The starting design was an antibody Fv set against the molybdopterin synthase sulfur carrier subunit from Archaea.

Target sequence: MRVTVRFFAVYRDIAGGKEQQIEFDAHASVETLLEALFRRSPRLRQEIVDDDGNLREYVGVLANGRHVRDLKGLPTPLADGDVVSLFPPVAGGTP

Starting design: VH: QVQLVQSGAEVKKPGASVKVSCKASGYTDDDYYIHWVRQAPGQRLEWMGDILFDLGWTGYNQKFKGRVTITRDTSASTAYMELSSLRSEDTAVYYCARGYDGDDISWGQGTLVTVSS VL: DIVMTQSPLSLPVTPGEPASISCRSRQSLLYSEEFLLLAWYLQKPGQSPQLLIYKASNRSSGVPDRFSGSGSGTDFTLKISRVEAEDVGVYYCFQSLTLPATFGGGTKLEIK

Backbone model:
């Protein structure tokens, strides 16, 4: 299965682009997606999760347009073709 | 090239609300931020908040503590900023801006809001 | 809020001469050990602001190369190698590292 991750604001600079495709053998969650992402872009880890692995309160993590806090949080299951959008708790770049 | 056109000047009394519109022209298939920035006479620019236009996700300057509401109408390519419980110190030019670090930067022409008793 | 302090507040310059504007933030603007989230704007009389410099040293598209930005951590400088009449206006530094984003107090550049 394949999930698209979209980056916004300064996350685009850290990730080196506007999006990535991440593939999984069988099952994926927001948590396993983020773990795969952090292996590719290690500098994102400290920006998105705390030392305990919990989402930082103000980070935007949207699965198919809905914030994961309104879903199951990090365990939220993902399906083939899903889109996850990540954006930081800073202003959305320089206007 | 993207252009932003704002609604016209407004005169309000203290305690009223104002809703400023910001219409974007030009097409993009990428989501983008619209920022709201104001400038009181003789004062510095002040960032009020932003919205990630298609997703509708907002960020606010807590100085305004729920007096500001940023919305959008995706079908009209228009963002809105509403400021409630107006005070005389809210007299300012209100700008919208679309941009992302040196790429696709555009500012609206500004909207003068005058709050007088 | 990150306080941004500019100096000088007023900068009269003879055309053709260089100008230098300082911006100091009370906190480091370094993001992820790499990106300085500091920008410079010019607001010409009666106009909307326009972006000159982003990430401390990158010129926005269309900005003449006589404009340059530099800095580290908390101390930033905008330089104009040769001031022209069209450069008149108020210069603002701006940080986007934290919410709320904040502007400096402005430096008014004038031709003397």
């Amino acid at each position: 299965m394949r999930v698209t991750v979209r980056f916004f604001a300064v996350y685009r600079d850290i990730a080196g682009g506007k999006e990535q495709q991440i593939e999984f053998d069988a099952h994926a969650s927001v948590e396993t997606l983020l773990e795969a992402l952090f292996r590719r872009s290690p500098r994102l880890r400290q920006e998105i999760v705390d030392d305990d692995g919990n989402l930082r309160e103000y980070v935007g993590v949207l699965a198919n347009g809905r914030h994961v806090r309104d879903l199951k949080g990090l365990p939220t299951p993902l399906a083939d073709g899903d889109v996850v959008s990540l954006f930081p708790p800073v202003a959305g770049g320089t206007p | 090239q993207v252009q932003l056109v704002q609604s016209g000047a407004e005169v309000k009394k203290p305690g009223a609300s104002v809703k400023v519109s910001c219409k974007a022209s030009g097409y993009t298939d990428d989501d983008y931020y619209i920022h709201w920035v104001r400038q009181a006479p003789g004062q510095r620019l002040e960032w009020m908040g932003d919205i990630l236009f298609d997703l509708g996700w907002t960020g606010y300057n807590q100085k305004f503590k729920g007096r500001v509401t940023i919305t959008r109408d995706t079908s009209a390519s228009t963002a809105y900023m509403e400021l409630s419980s107006l005070r005389s110190e809210d007299t300012a030019v209100y700008y919208c801006a679309r941009g992302y670090d040196g790429d696709d930067i555009s500012w609206g022409q500004g909207t003068l809001v005058t709050v007088s008793s | 809020d990150i306080v941004m302090t500019q100096s000088p507040l007023s900068l009269p310059v003879t055309p053709g001469e260089p100008a230098s504007i300082s911006c100091r933030s009370r906190q480091s603007l370094l993001y992820s050990e790499e990106f300085l989230l500091l920008a410079w704007y010019l607001q010409k009389p009666g106009q909307s602001p326009q972006l000159l410099i982003y990430k401390a040293s990158n010129r926005s598209s269309g900005v003449p190369d006589r404009f340059s930005g530099s800095g580290s951590g908390t101390d930033f400088t905008l330089k104009i190698s040769r001031v022209e009449a069209e450069d008149v206006g108020v210069y603002y530094c701006f940080q986007s590292l934290t919410l709320p984003a904040t502007f400096g107090g402005g430096t008014k550049l004038e031709i003397k």

All complexes were modelled, so structures and binding outcomes alike are predictions, not measurements. Numbering is sequential along each chain; binder residues are marked VH or VL, and unmarked residues are the target's.

VH Leu52 and VH Trp57 covered a hydrophobic patch formed by Phe8, Leu62 and Phe87. VL Tyr31 and VL Phe35 lay against Val10, Asp13, Ile14 and Glu47. Both chains held the target's tail, Val90 to Pro95, and salt bridges reached Arg12, Asp13, Lys18 and Arg43.

## Round 1

In this model, editing VH Tyr33 to Leu and VH Gly99 to Thr appeared to leave the binder worse at binding. The pose shifted, VH Leu33 met Ala91 instead of Gly92, and VH Thr99 found no lasting contact. Neither edit could be blamed individually.

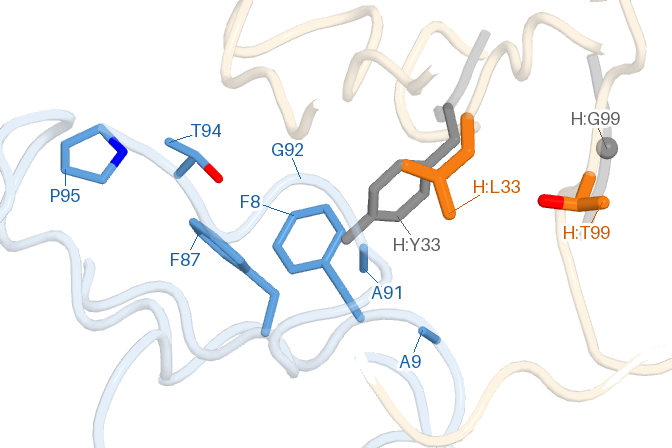
VH Tyr33 to Leu and VH Gly99 to Thr near Ala91 and Gly92, with old side chains gray, new ones orange and target residues blue. Here and below, any dashes link polar atoms that lie close in one sampled model; the text counts only contacts that most of the models share.

## Round 2

The variant with VH Asp30 to Glu, VH Asp31 to Asn and VL Phe35 to Tyr was severely impaired in predicted binding. The original residues had bridged to Arg12 and Lys18, touched Phe8, and covered Asp13 and Ile14, respectively. Conservative as the edits were, no reliable pose emerged to explain the loss.

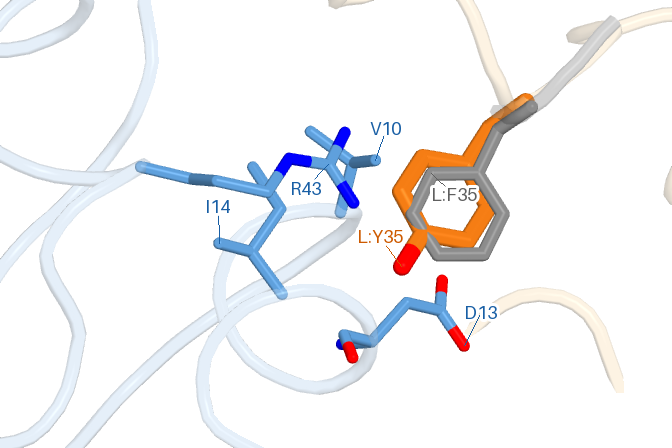
VL Phe35 to Tyr, with Val10, Asp13, Ile14 and Arg43.

## Round 3

With VL Tyr31 to Gly, VL Phe94 to Thr and VL Leu99 to Pro included, the binder was predicted to track the running best closely. Contacts with Val10 and Glu47 vanished at VL 31, and tail packing thinned. New contacts may have compensated: VL Pro99 met Tyr58, VL Phe35 reached Glu47 and Arg56, and VL Ser96 hydrogen-bonded to the Gly93 backbone.

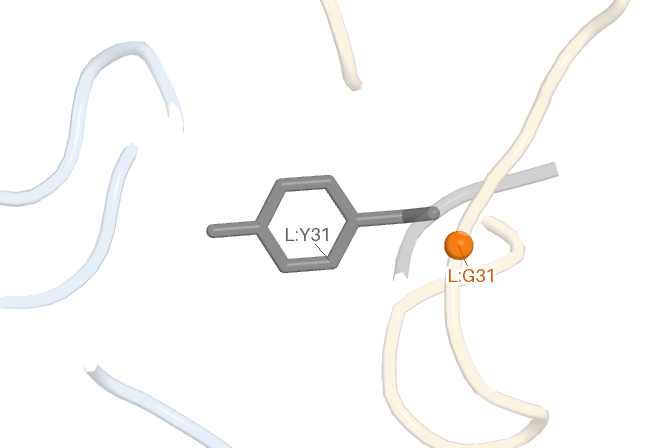
VL Tyr31 to Gly, with the old binder laid onto the new pose and no target residue close enough to draw.

## Round 4

One would expect the VH Asp31 to Met variant to bind far more weakly than the running best. The aspartate had rested against Phe8; methionine gave no trustworthy pose. Since round 2 also removed this carboxylate, its charge may have mattered near the basic Arg12 and Lys18.

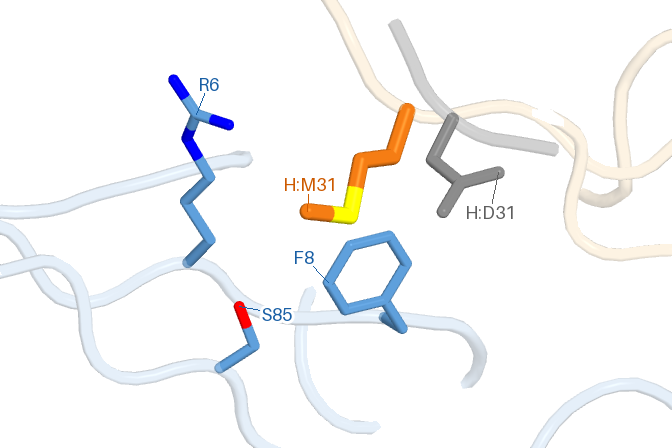
VH Asp31 to Met, with Arg6, Phe8 and Ser85.

## Round 5

Editing VL Leu99 to Ile appeared to leave modelled binding no better or worse. Both isomers packed against Val90, which seemed indifferent to where the side chain branched.

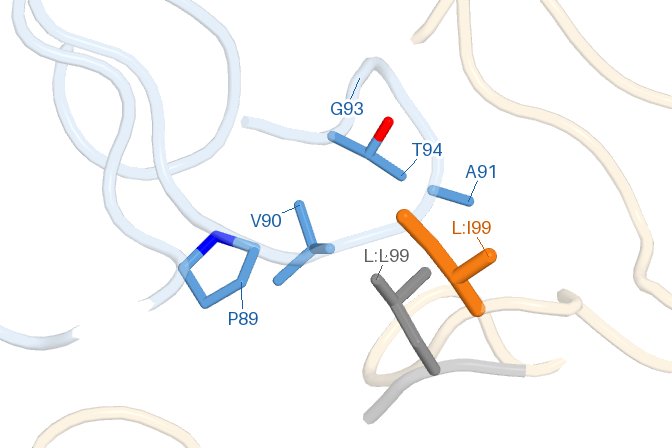
VL Leu99 to Ile, with Pro89, Val90 and Ala91.

## Round 6

The VL Tyr31 to Phe variant was improved in predicted binding and became the running best. The ring lost its hydrogen bond to Glu47 but added Tyr11 and Ile14 to its packing on Val10 and Glu47. Shedding the hydroxyl probably let it settle into this largely nonpolar site. Elsewhere, VH Asp54 gained a salt bridge to Arg6, while VH Asp30 lost one to Lys18.

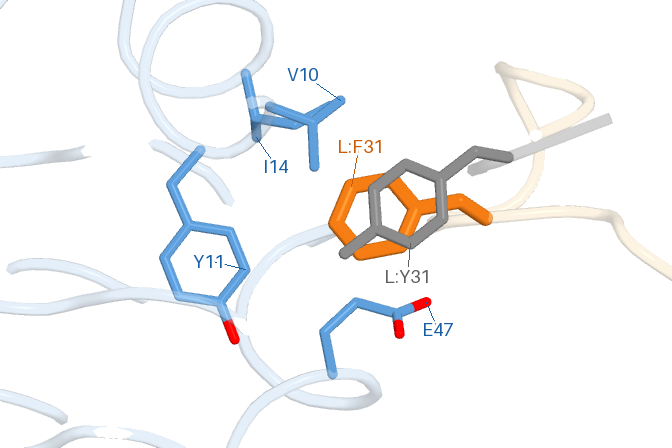
VL Tyr31 to Phe, with Val10, Tyr11, Ile14 and Glu47.

## Round 7

With VH Leu55 to Phe and VL Glu34 to Ser included, the binder was predicted to fall far short of the running best. The leucine had sat on Phe8 and Leu62; the larger ring moved to His67, perhaps for lack of room. VL Ser34 lost glancing contacts with Ile14 and Arg43. The pose shifted, breaking the bridges from VH Asp31 to Arg12 and VH Asp54 to Arg6.

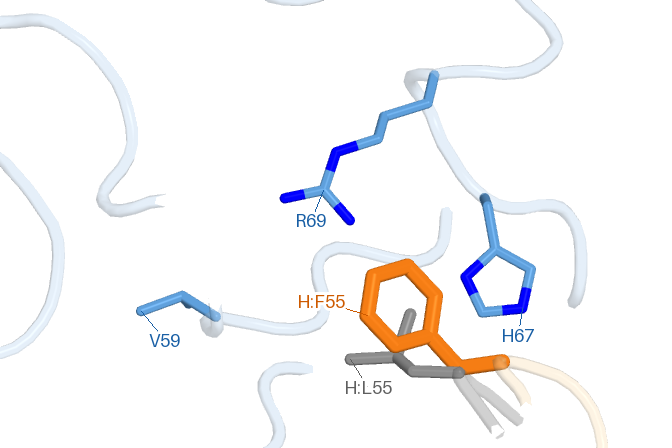
VH Leu55 to Phe, with Val59, His67 and Arg69, the old binder laid onto the new pose.

## Round 8

One would expect the variant with VH Leu52 to Ile, VH Gly99 to Asp and VL Ser32 to Ala to bind more tightly than the running best. All three edits were kept. VH Ile52 added Ala91 to its contacts with Phe8 and Phe87, while VH Asp99 made no consistent contact. VL Ala32 gave up a hydrogen bond to the Arg43 backbone but stayed against Ile14 and Glu47. VH Asp101 traded an unfavorable approach to Asp13 for a salt bridge with Arg12, which may have helped.

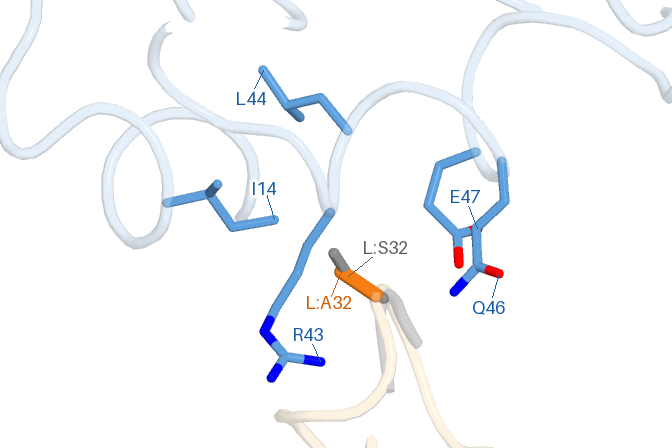
VL Ser32 to Ala, with Ile14, Arg43 and Glu47.

## Round 9

In this model, editing VH Gly102 to Ser and VL Leu97 to Val appeared to strengthen binding, and both were carried forward. The serine packed against Pro95, which glycine had not, while the valine lost a faint touch on Val90. The pose shifted and salt bridges to Arg12 and Lys18 disappeared, so the contacts explained the gain poorly.

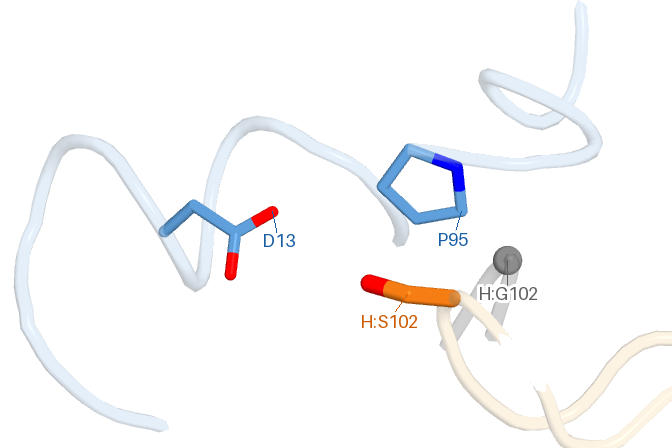
VH Gly102 to Ser, with Asp13 and Pro95.

## Round 10

The variant with VH Asp54 to Ser, VH Tyr100 to Glu and VH Ser102 to Val was impaired in predicted binding. These positions lost, respectively, the Arg6 salt bridge, a hydrogen bond to Lys18 and firm packing on Pro95. VH Asp31 picked up Arg6, apparently without making up the difference.

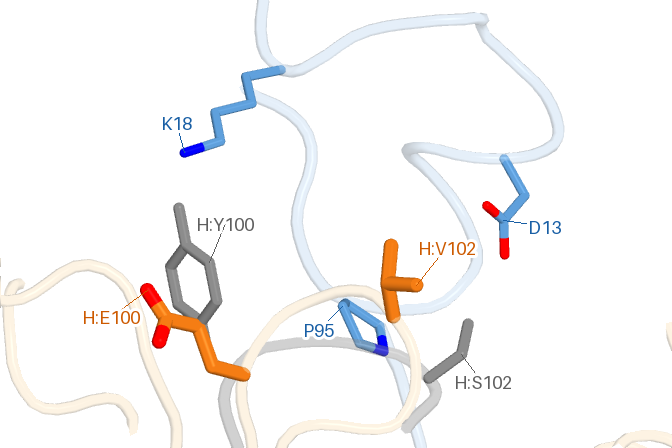
VH Ser102 to Val and VH Tyr100 to Glu, with Asp13, Lys18 and Pro95.

## Round 11

With VH Ile52 to Lys, VL Phe35 to Trp and VL Ser96 to Lys included, the binder was predicted to underperform the running best by a wide margin. No dependable pose formed. Plausibly, a charge suited the Phe8 and Phe87 patch badly, tryptophan crowded Val10 and Ile14, or lysine could not fit where serine had hydrogen-bonded to the Gly92 backbone.

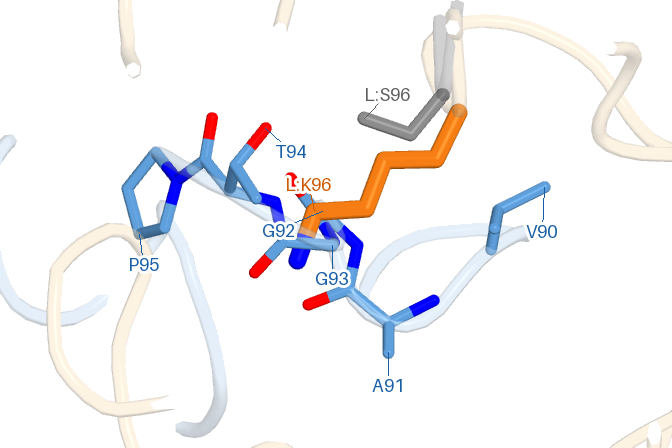
VL Ser96 to Lys beside the tail from Val90 to Pro95, with the variant laid onto the earlier pose.

## Round 12

One would expect the VH Tyr33 to Asp variant to bind more weakly than the running best. The tyrosine had spanned Phe8, Ala9 and Ala91, whereas aspartate only grazed Ala91. A short, charged side chain seemed unable to cover this nonpolar surface.

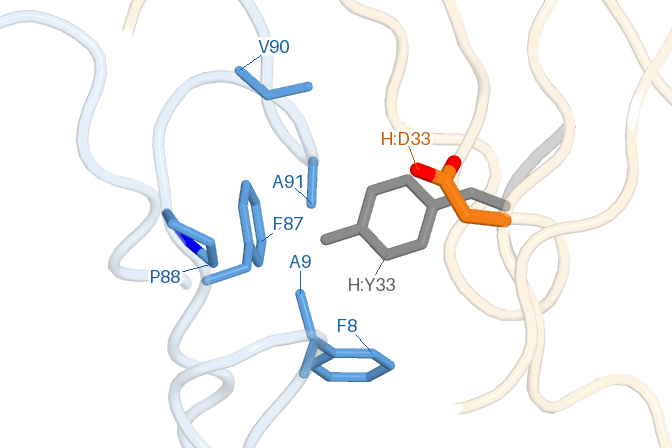
VH Tyr33 to Asp, with Phe8, Ala9 and Ala91.

## Round 13

Reverting VH Ile52 to Leu appeared to weaken modelled binding. Both residues packed against Phe8 and Phe87, so the contacts did not explain the difference. The β-branched shape may have fitted better, suggesting that isoleucine had contributed in round 8.

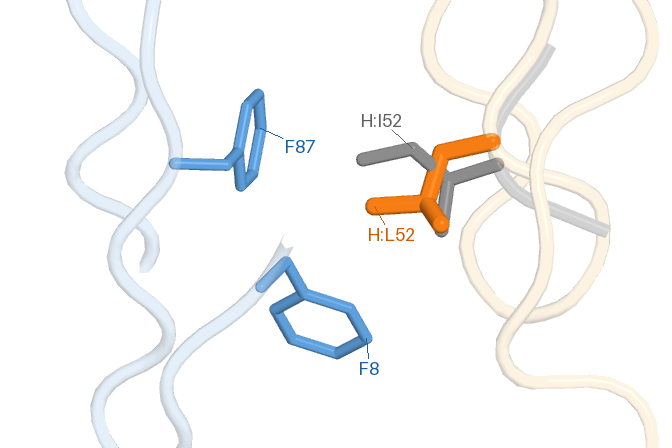
VH Ile52 to Leu, with Phe8 and Phe87.

## Round 14

The variant with VH Tyr100 to Asp and VL Leu99 to Ile was improved in predicted binding and became the running best. VH Asp100 lost the hydrogen bond to Lys18, but neighboring VH Asp101 regained its bridge to Arg12. VL Ile99 kept Tyr58 and exchanged Val90 for Pro89. That edit had been neutral in round 5, hinting at a role for the aspartate, though in a different background.

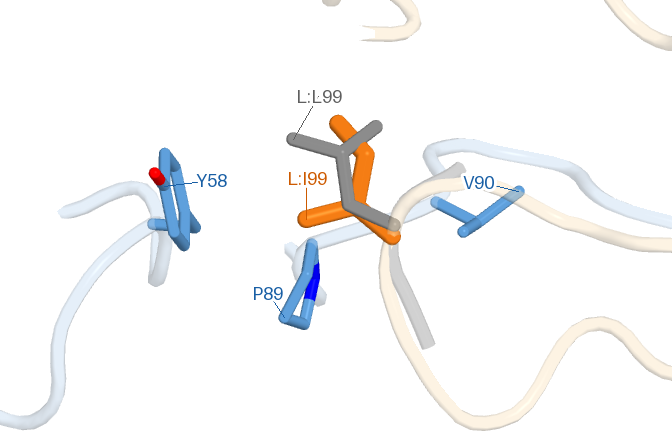
VL Leu99 to Ile, with Tyr58, Pro89 and Val90.

## Round 15

With VL Glu33 to Asp and VL Ile99 to Leu included, the binder was predicted to stay level with the running best, and neither edit was kept. The shorter acid hydrogen-bonded to Gln46 and lost Arg43, which VL Glu34 took over. VL Leu99 returned from Pro89 to Val90. Both exchanges looked roughly even.

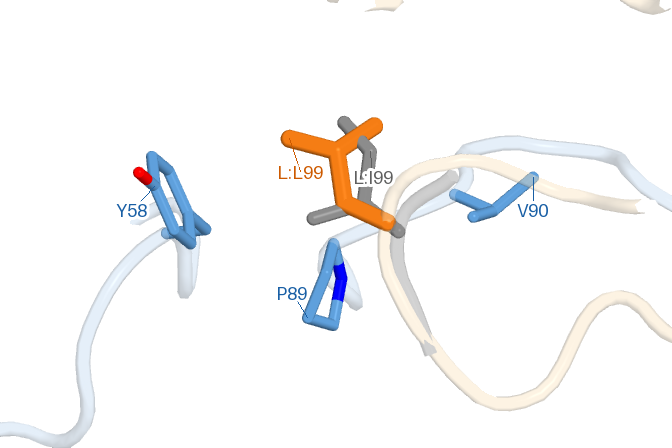
VL Ile99 to Leu, with Tyr58, Pro89 and Val90.

## Round 16

One would expect the VH Tyr33 to Leu variant to bind less tightly than the running best. Tyrosine had packed against Phe8, Ala9, Ala91 and Gly92 and hydrogen-bonded to the Ala9 backbone; leucine kept only Ala91. Taken with round 12, this suggested that the site needed the ring's reach, and perhaps its hydroxyl, beyond mere hydrophobicity.

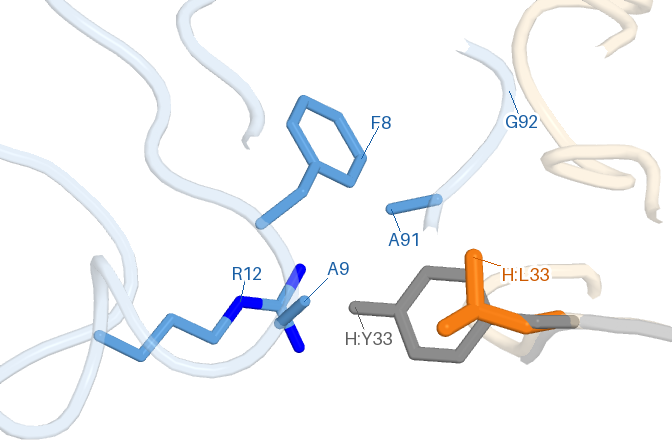
VH Tyr33 to Leu, with Phe8, Ala9, Ala91 and Gly92.

## Round 17

In this model, editing VH Ile52 to Val, VH Asp54 to Ser and VH Ser102 to Thr appeared to leave the binder worse at binding. The smaller valine lost Ala91, the serine lost Arg6, and the threonine lost a light touch on Pro95. As in round 10, VH Asp31 took up Arg6 without rescuing the variant.

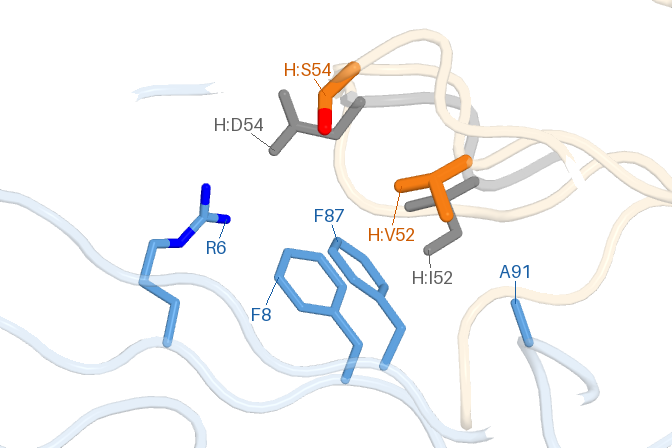
VH Ile52 to Val and VH Asp54 to Ser, with Arg6, Phe8, Phe87 and Ala91.

## The final design

The round 14 design was the best overall, with a confidently modelled interface and far better predicted binding than the start. It carried VH Ile52, VH Asp99, VH Asp100 and VH Ser102, along with VL Phe31, VL Ala32, VL Val97 and VL Ile99.

Final design: VH: QVQLVQSGAEVKKPGASVKVSCKASGYTDDDYYIHWVRQAPGQRLEWMGDIIFDLGWTGYNQKFKGRVTITRDTSASTAYMELSSLRSEDTAVYYCARDDDSDDISWGQGTLVTVSS VL: DIVMTQSPLSLPVTPGEPASISCRSRQSLLFAEEFLLLAWYLQKPGQSPQLLIYKASNRSSGVPDRFSGSGSGTDFTLKISRVEAEDVGVYYCFQSVTIPATFGGGTKLEIK

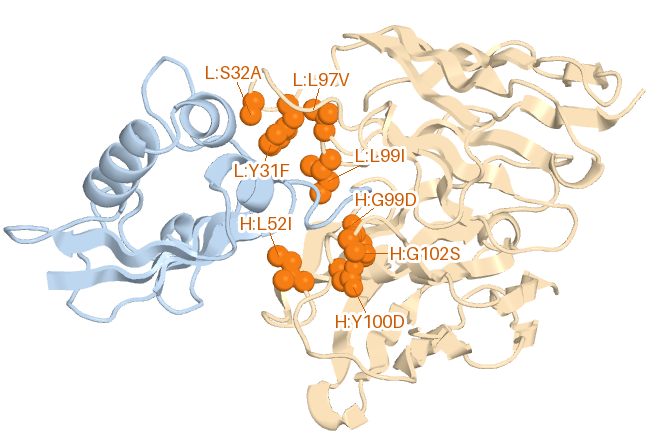
The whole final complex, with the target pale blue, the binder pale orange and side chains that differ from the start as orange spheres.

## What the target wants

The predictions favored close-fitting cover on two nonpolar surfaces. Around Phe8 and Phe87, that meant tyrosine at VH 33 and isoleucine at VH 52, supported by VH Leu55 and VH Trp57. Around Val10, Tyr11 and Ile14, it meant phenylalanine at VL 31, alongside VL Phe35. Both chains enclosed the target's tail, with either leucine or isoleucine serving nearby at VL 99.

At the edges, the favored design set acids against basic residues: VH Asp31 with Arg12 and Lys18, VH Asp101 with Arg12, VH Asp54 with Arg6, and VL Glu33 with Arg43. VL Lys55 paired with Asp13.

The single edits argued against leucine or aspartate at VH 33, leucine at VH 52 and methionine at VH 31. Less certainly, because the edits came in groups, the predictions disfavored removing the acid at VH 54, adding bulk at VH 55, VH 102 or VL 35, and placing lysine at VH 52 or VL 96.